# Nanobody design against an Acrobeloides nanus hexosyltransferase

The target is a hexosyltransferase from the nematode Acrobeloides nanus, possibly a single domain of the full protein.

Target sequence: MTSKRIFMIGQSQNSSLNKQVIEEARKFRDILILNFEEHYLNLTYKGYGMLEYVNKYCKNLKCVQKTDTDATVNVKGLEKLCNALPENEHIITGMVWHKLGVSRDPNGKHYIPPYVYPNEYYPDFATGTAYLLSGYHIAQRMLDSLRNNTPFFTSGNFRHVNEDALFTGMVRESARIKLQDIGGYMCCIKSHGVSYYLLLFMNLLA

Starting nanobody (VHH, 114 residues): QVQLVESGGGLVQAEGSLRLSCLVSGDVLGILLMGWYRQAPGKQREFVARIFGGGSTDYADSVRGRFTISKDNSKKTLYLQMGSLQPEDTAVYYCRLIAYDDYWGQGTQVTVSS

A model of the two together, with the target as the first chain:
Amino acid sequence: MTSKRIFMIGQSQNSSLNKQVIEEARKFRDILILNFEEHYLNLTYKGYGMLEYVNKYCKNLKCVQKTDTDATVNVKGLEKLCNALPENEHIITGMVWHKLGVSRDPNGKHYIPPYVYPNEYYPDFATGTAYLLSGYHIAQRMLDSLRNNTPFFTSGNFRHVNEDALFTGMVRESARIKLQDIGGYMCCIKSHGVSYYLLLFMNLLA
Amino acid sequence: QVQLVESGGGLVQAEGSLRLSCLVSGDVLGILLMGWYRQAPGKQREFVARIFGGGSTDYADSVRGRFTISKDNSKKTLYLQMGSLQPEDTAVYYCRLIAYDDYWGQGTQVTVSS
Repeated sequence: MTSKRIFMIGQSQNSSLNKQVIEEARKFRDILILNFEEHYLNLTYKGYGMLEYVNKYCKNLKCVQKTDTDATVNVKGLEKLCNALPENEHIITGMVWHKLGVSRDPNGKHYIPPYVYPNEYYPDFATGTAYLLSGYHIAQRMLDSLRNNTPFFTSGNFRHVNEDALFTGMVRESARIKLQDIGGYMCCIKSHGVSYYLLLFMNLLA
Repeated sequence: QVQLVESGGGLVQAEGSLRLSCLVSGDVLGILLMGWYRQAPGKQREFVARIFGGGSTDYADSVRGRFTISKDNSKKTLYLQMGSLQPEDTAVYYCRLIAYDDYWGQGTQVTVSS
């Protein structure tokens, strides 16, 4: 199998809906159910869950493509891109943003106080609409960086940090993982709908 | 139909320079990656340089510092500027484009004499 899709969702307070989701997950094996309530503020927990899942269950995986469910991506092209990238070099590929200011408005959704992160700008990062993680064991390297080299994992602000700036910016930079700008060609259409994590696993070795 | 046509190869003395061009004909949507590969006689084809859709570049260690990949989107052309050429650079050079499909050119011969 060259690719596999997995939807990452949190749990509902509605026990009947949770039962239906569990039955679908058993039937199609394409849903990862996380141990927290589904909320739009939980994107950083989904990013963490992605890395834990890949690290635990996908040790021979060359590439993981993260995509918002409301974005259209060129899956065939991304599989060919994954094949062309080096397997023993860690790279994050996506649409790169520069100089995103750290939010200091205490009433803002993404407020980060200066004592948690004093820098004026986040590092360069791949936007959260879609990005590709490539290279064997990249998830372990990112997890090690998150746990050991960033202040956010143990902070009350973990769920408020921009998910993409956290994982593809700060975690990536601290882990010294390359960032490659593919421009807008990885994805094309955004909507304002509810975003789920869609993961595409590519080039899984037996 | 999409076609990649290389040009600019030829015979050059060691320490010389060449510039390869790759013209993309036809409409290509969503270019993810373009690159140059080479194949010397009796060897496997190897990566030389790549440029991502957003402009980031990467090079094989054997050519880093001597070769420069670039593109001109208005002319639909990919370039490889090769400097400080050595006999070991002798090969057929191929242009590659990854988008929805994976496209290759026919190749152009580069020969570096000592």

The site combines a helical face running from Lys76 to Ala84, a strand surface that includes Thr93 and Lys178 to Asp181, and the adjoining stretch from Ile182 to Tyr185. Numbering is sequential along each chain and follows no antibody scheme. All structures and outcomes here come from computational models of the complex, not from measurements.

At the start, the nanobody's CDR1 rests on the helices, CDR2 lies along the strand at target Gln180 and Asp181, and CDR3 meets target Lys76 and Lys80. Each design is built on and compared with the baseline, the best design up to that point. Changes are always in the nanobody.

## Design 1: Ser56Leu and Arg96Leu

Ser56Leu with Arg96Leu ranks lower than the starting design. Ser56 in CDR2 sits against target Gln180 and hydrogen-bonds to the Asp181 backbone, while Arg96 in CDR3 only grazes target Ala84. The variant cannot be placed reliably. Leucine cannot replace serine's hydroxyl, a plausible cost, but the two changes cannot be separated.

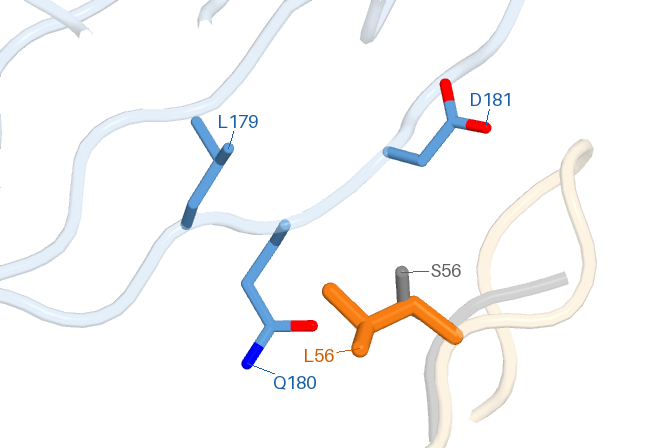
Ser56Leu overlaid on the baseline pose near target Gln180 and Asp181, with the old side chain gray, the new one orange and target residues blue. The close-ups each come from a single predicted structure, whose polar contacts are dashed; the text counts only contacts that most of the models share.

## Design 2: Leu32Ala

Leu32Ala gives a predicted loss. Leu32 in CDR1 touches target Gly77, Leu78, Ile182 and Tyr185, and with alanine the binding mode becomes uncertain. In this background, the shorter side chain probably leaves too little hydrophobic contact.

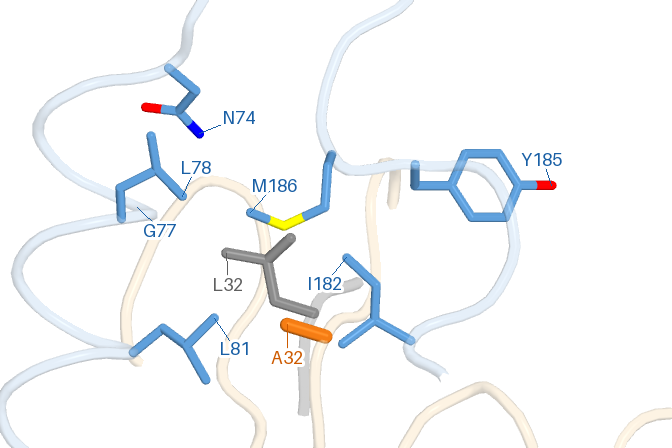
Leu32Ala among target Gly77, Leu78, Ile182 and Tyr185.

## Design 3: Tyr100Asp

Tyr100Asp outperforms the baseline in silico by a wide margin and is carried forward. The CDR3 tyrosine leans on target Lys76, whereas aspartate only brushes Asn74, Lys76 and Gly77. Neighboring nanobody Asp101 gains a salt bridge to target Lys80. The benefit may come from extra negative charge near two lysines, or from the loop settling better without the ring.

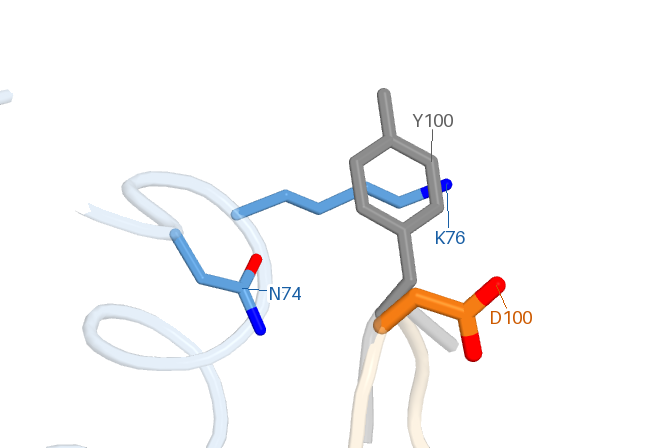
Tyr100Asp beside target Asn74 and Lys76.

## Design 4: Gly53Asn and Ser56Tyr

Gly53Asn with Ser56Tyr brings a large predicted loss. Gly53 in CDR2 skims target Asp181 to Gly183, and Ser56 bonds to the Asp181 backbone. No dependable complex emerges for the variant. Both changes add bulk close to the target's main chain, so either could dislodge the loop.

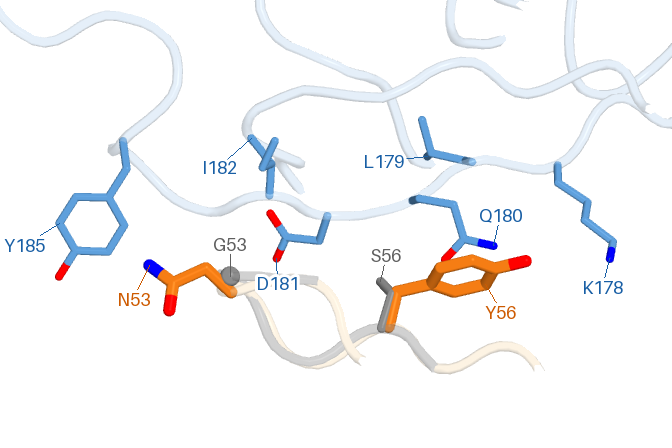
Gly53Asn and Ser56Tyr overlaid on the baseline pose near target Gln180, Asp181 and Ile182.

## Design 5: Ser56Phe

Ser56Phe ranks far lower, and its position on the target is unresolved. This change on its own shows that a substitution at 56 is enough for a large drop. Phenylalanine cannot make serine's side-chain hydrogen bonds, and its ring probably crowds target Gln180 and Asp181.

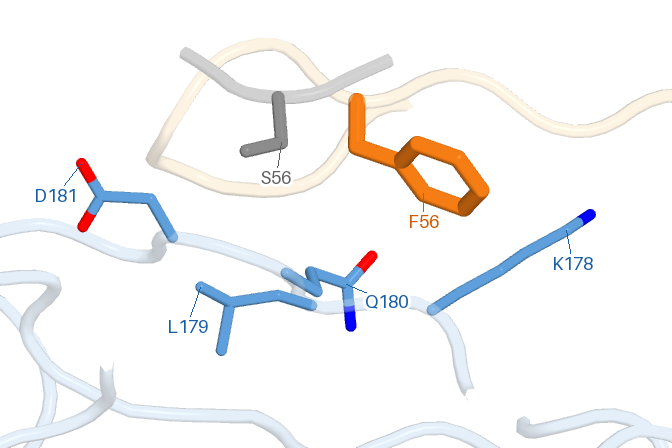
Ser56Phe near target Lys178 to Asp181.

## Design 6: Phe52Tyr

Phe52Tyr is a predicted gain and becomes the baseline. Both CDR2 rings contact target Leu85, Thr93 and Gln180. The difference appears at nanobody Asp58, which gains a hydrogen bond to target Gln180 and no longer sits near the like-charged Glu89. The added hydroxyl may suit this partly polar surface and shift the loop a little, though no hydrogen bond from it is seen.

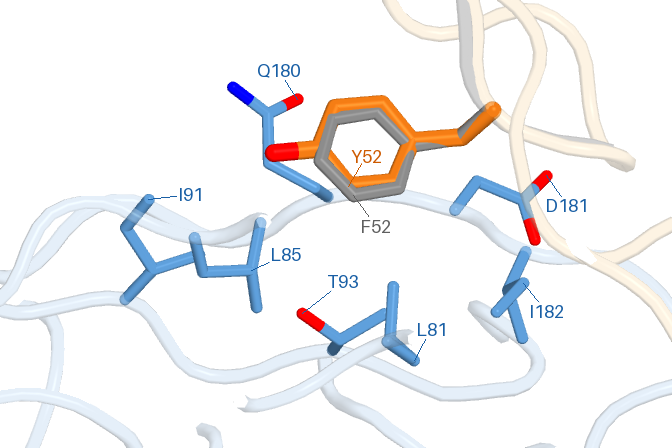
Phe52Tyr with target Leu85, Thr93 and Gln180.

## Design 7: Ser56Gly and Asp101Gln

Ser56Gly with Asp101Gln underperforms in silico. Ser56 hydrogen-bonds to both target Gln180 and the Asp181 backbone, while glycine keeps only a faint contact with Gln180. Gln101 loses the salt bridge to target Lys80 and finds no stable partner. Nanobody Leu32 also loses touch with target Ile182 and Tyr185, and Gly54 loses its backbone bond to Ile182. Both changes remove polar anchors, so either could be responsible.

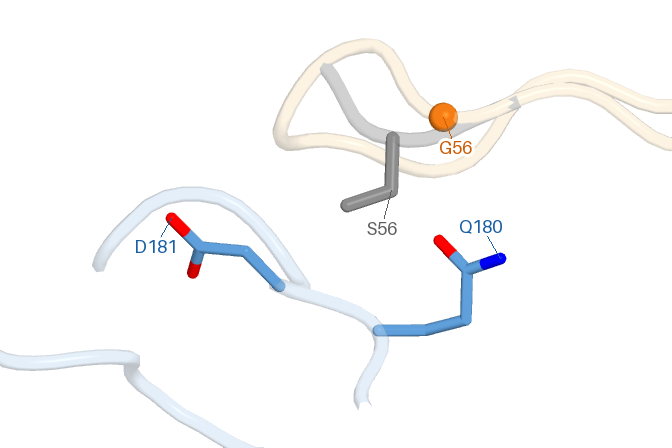
Ser56Gly beside target Gln180 and Asp181.

## Design 8: Gly54Ile

Gly54Ile ranks far below the baseline. Gly54 in CDR2 pairs backbone to backbone with target Asp181 and Ile182, and the isoleucine variant has no trustworthy pose. Such close pairing probably needs glycine's small size or its freedom of backbone angles.

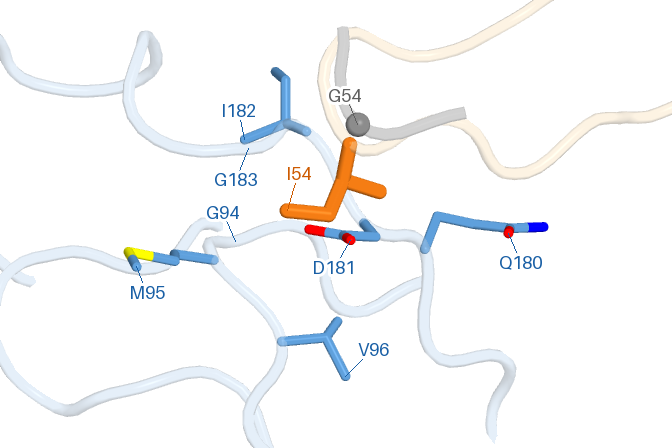
Gly54Ile overlaid on the baseline pose near target Asp181, Ile182 and Gly183.

## Design 9: Leu33Asn

A large predicted loss follows Leu33Asn. Leu33 in CDR1 rests on target Leu81, and with asparagine the model cannot settle on a placement. The amide is similar in size but polar, and likely a poor partner for a hydrophobic helix residue.

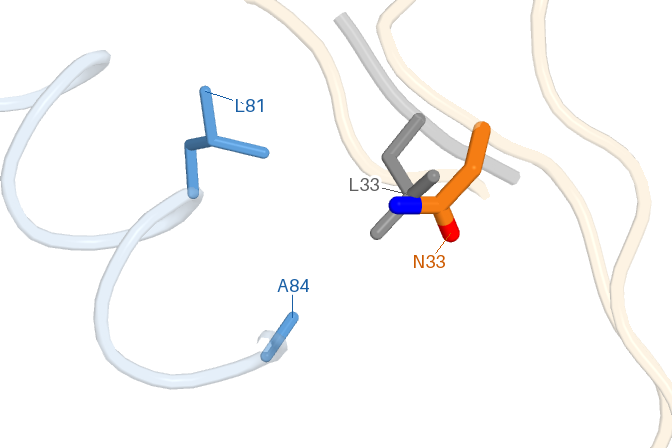
Leu33Asn facing target Leu81 and Ala84.

## Design 10: Gly30Asn and Leu32Ala

Gly30Asn with Leu32Ala ranks higher, and both changes join the baseline. In CDR1, Asn30 lies against target Tyr185, which glycine hardly reaches. Ala32 keeps leucine's contacts with Ile182 and Tyr185 but gives up Gly77. The backbone of nanobody Ala99 also gains a hydrogen bond to Tyr185.

Leu32Ala alone ranks lower in design 2, so its effect appears to depend on context. Asn30 may compensate for the smaller residue, but Tyr52 and Asp100 are also present now, and no variant isolates the cause.

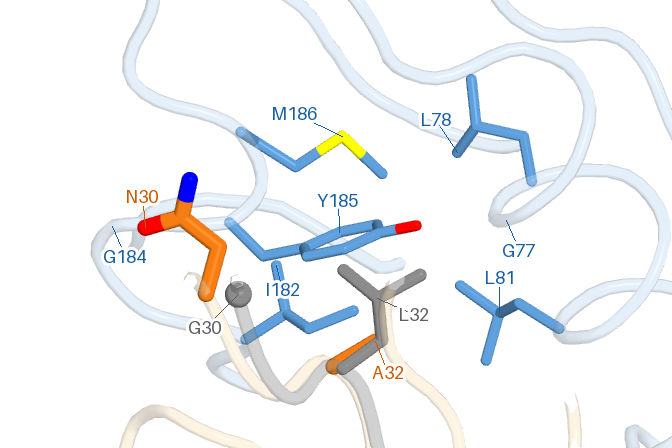
Gly30Asn and Leu32Ala near target Gly77, Ile182 and Tyr185.

## Design 11: Ala32Val

Ala32Val underperforms heavily in silico. Alanine fits against target Ile182 and Tyr185, while the valine variant docks with little certainty. Size alone is an unlikely explanation, since the larger leucine fits in earlier baselines. Valine's branching next to the backbone, or a tighter fit alongside Asn30, may be the problem.

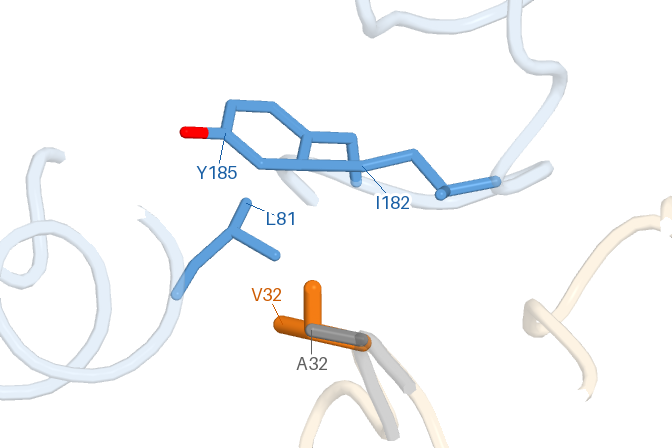
Ala32Val near target Leu81, Ile182 and Tyr185.

## Design 12: Val28Thr and Asp100Tyr

Val28Thr with Asp100Tyr ranks far lower and yields no convincing complex. Val28 in CDR1 has no lasting target contact, and Asp100 sits lightly against target Asn74, Lys76 and Gly77. Restoring tyrosine reverses design 3, making it the likelier cause, although an effect of Thr28 on loop shape cannot be excluded.

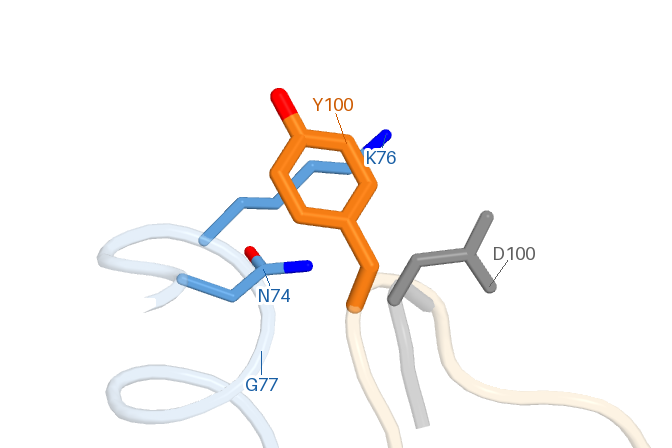
Asp100Tyr overlaid on the baseline pose near target Asn74, Lys76 and Gly77.

## Design 13: Gly54Ser

Gly54Ser produces a large predicted loss. Serine contacts target Asp181 and bonds to its backbone, in place of glycine's main-chain pairing. Nanobody Arg50 gains a bond to the target Ala84 backbone, but Tyr52 loses target Thr93 and Ser56 loses Gln180. Even a small side chain here seems to shift CDR2 at its neighbors' expense.

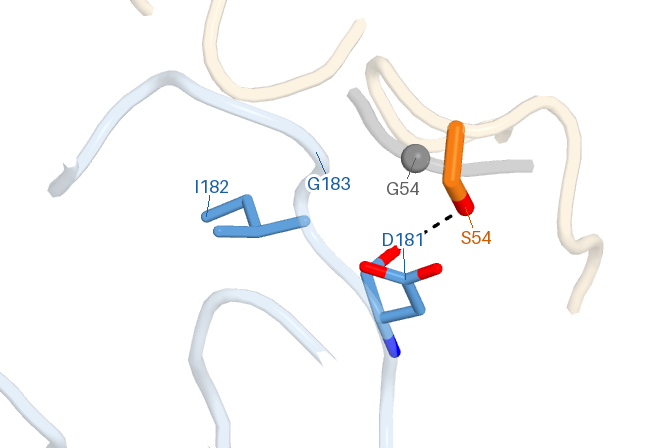
Gly54Ser beside target Asp181, Ile182 and Gly183.

## Design 14: Gly55Val and Thr57Asp

Gly55Val with Thr57Asp falls far behind in silico. In CDR2, Gly55 just reaches target Asp181 and Thr57 just reaches Gln180, and the variant's placement is doubtful. These light contacts do not explain the drop. Valine may strain the turn, or the new charge may be unwelcome near Asp181.

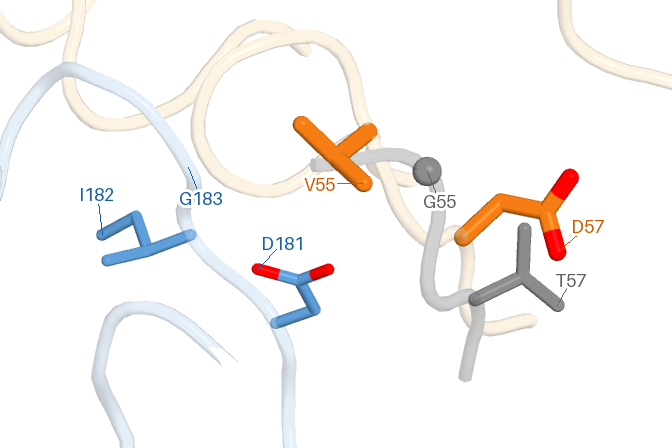
Gly55Val and Thr57Asp near target Asp181, Ile182 and Gly183.

## Design 15: Gly53Ile

Gly53Ile ranks much lower. Isoleucine presses against target Ile182, which glycine only skims, and nanobody Arg50 gains a bond to the target Ala84 backbone. However, Tyr52 loses target Thr93, and Ser56 loses both its packing on Gln180 and its bond to the Asp181 backbone. As with Gly54Ser, a new contact apparently pushes the loop out of place.

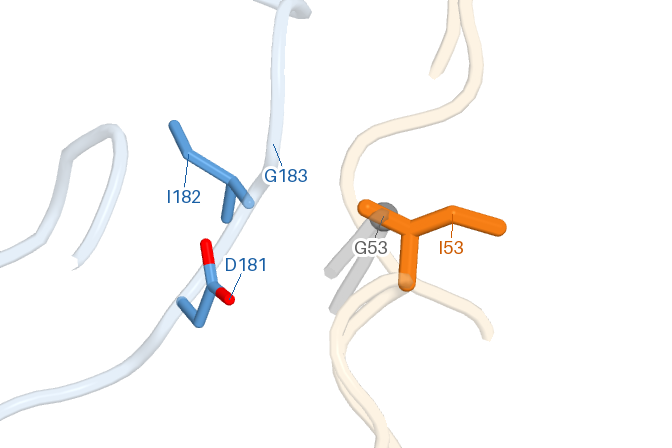
Gly53Ile beside target Asp181, Ile182 and Gly183.

## Final design

The best overall is design 10, which carries Gly30Asn, Leu32Ala, Phe52Tyr and Tyr100Asp. It ranks far above the start, and its interface is predicted with confidence.

Final sequence: QVQLVESGGGLVQAEGSLRLSCLVSGDVLNIALMGWYRQAPGKQREFVARIYGGGSTDYADSVRGRFTISKDNSKKTLYLQMGSLQPEDTAVYYCRLIADDDYWGQGTQVTVSS

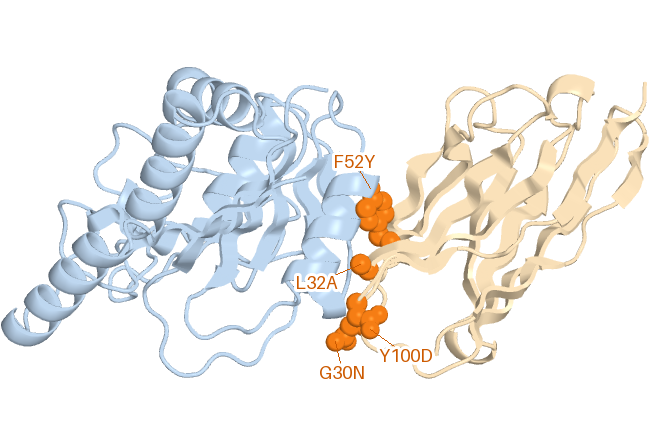
The final complex, with the target pale blue, the nanobody pale orange and the side chains that differ from the start as orange spheres.

## What the predictions favor

Along the target's strand, the predictions favor a compact CDR2. Gly54 pairs with the target Asp181 backbone, Ser56 supplies a small hydroxyl for Gln180 and Asp181, and Tyr52 covers Leu85, Thr93 and Gln180. Nanobody Asp58 bonds to target Gln180 and forms a salt bridge with Lys178. Every design that alters positions 53 to 56 ranks lower, so added bulk there is best avoided, though position 55 is tested only in a pair.

Target Leu81 calls for hydrophobic partners, here Leu33 and Ile98, and polar asparagine at 33 is disfavored. At target Ile182 and Tyr185, the favored combination is Asn30 with Ala32, supported by the Ala99 backbone. Valine at 32 is disfavored, and alanine helps only as part of that later combination.

Near target Lys76 and Lys80, the models prefer an acidic CDR3, with aspartate rather than tyrosine at 100. In the final model, Asp101 forms a salt bridge with Lys76 and Asp102 lies against Lys80. Across the site, a new contact is not expected to help if it displaces the CDR2 hydrogen bonds.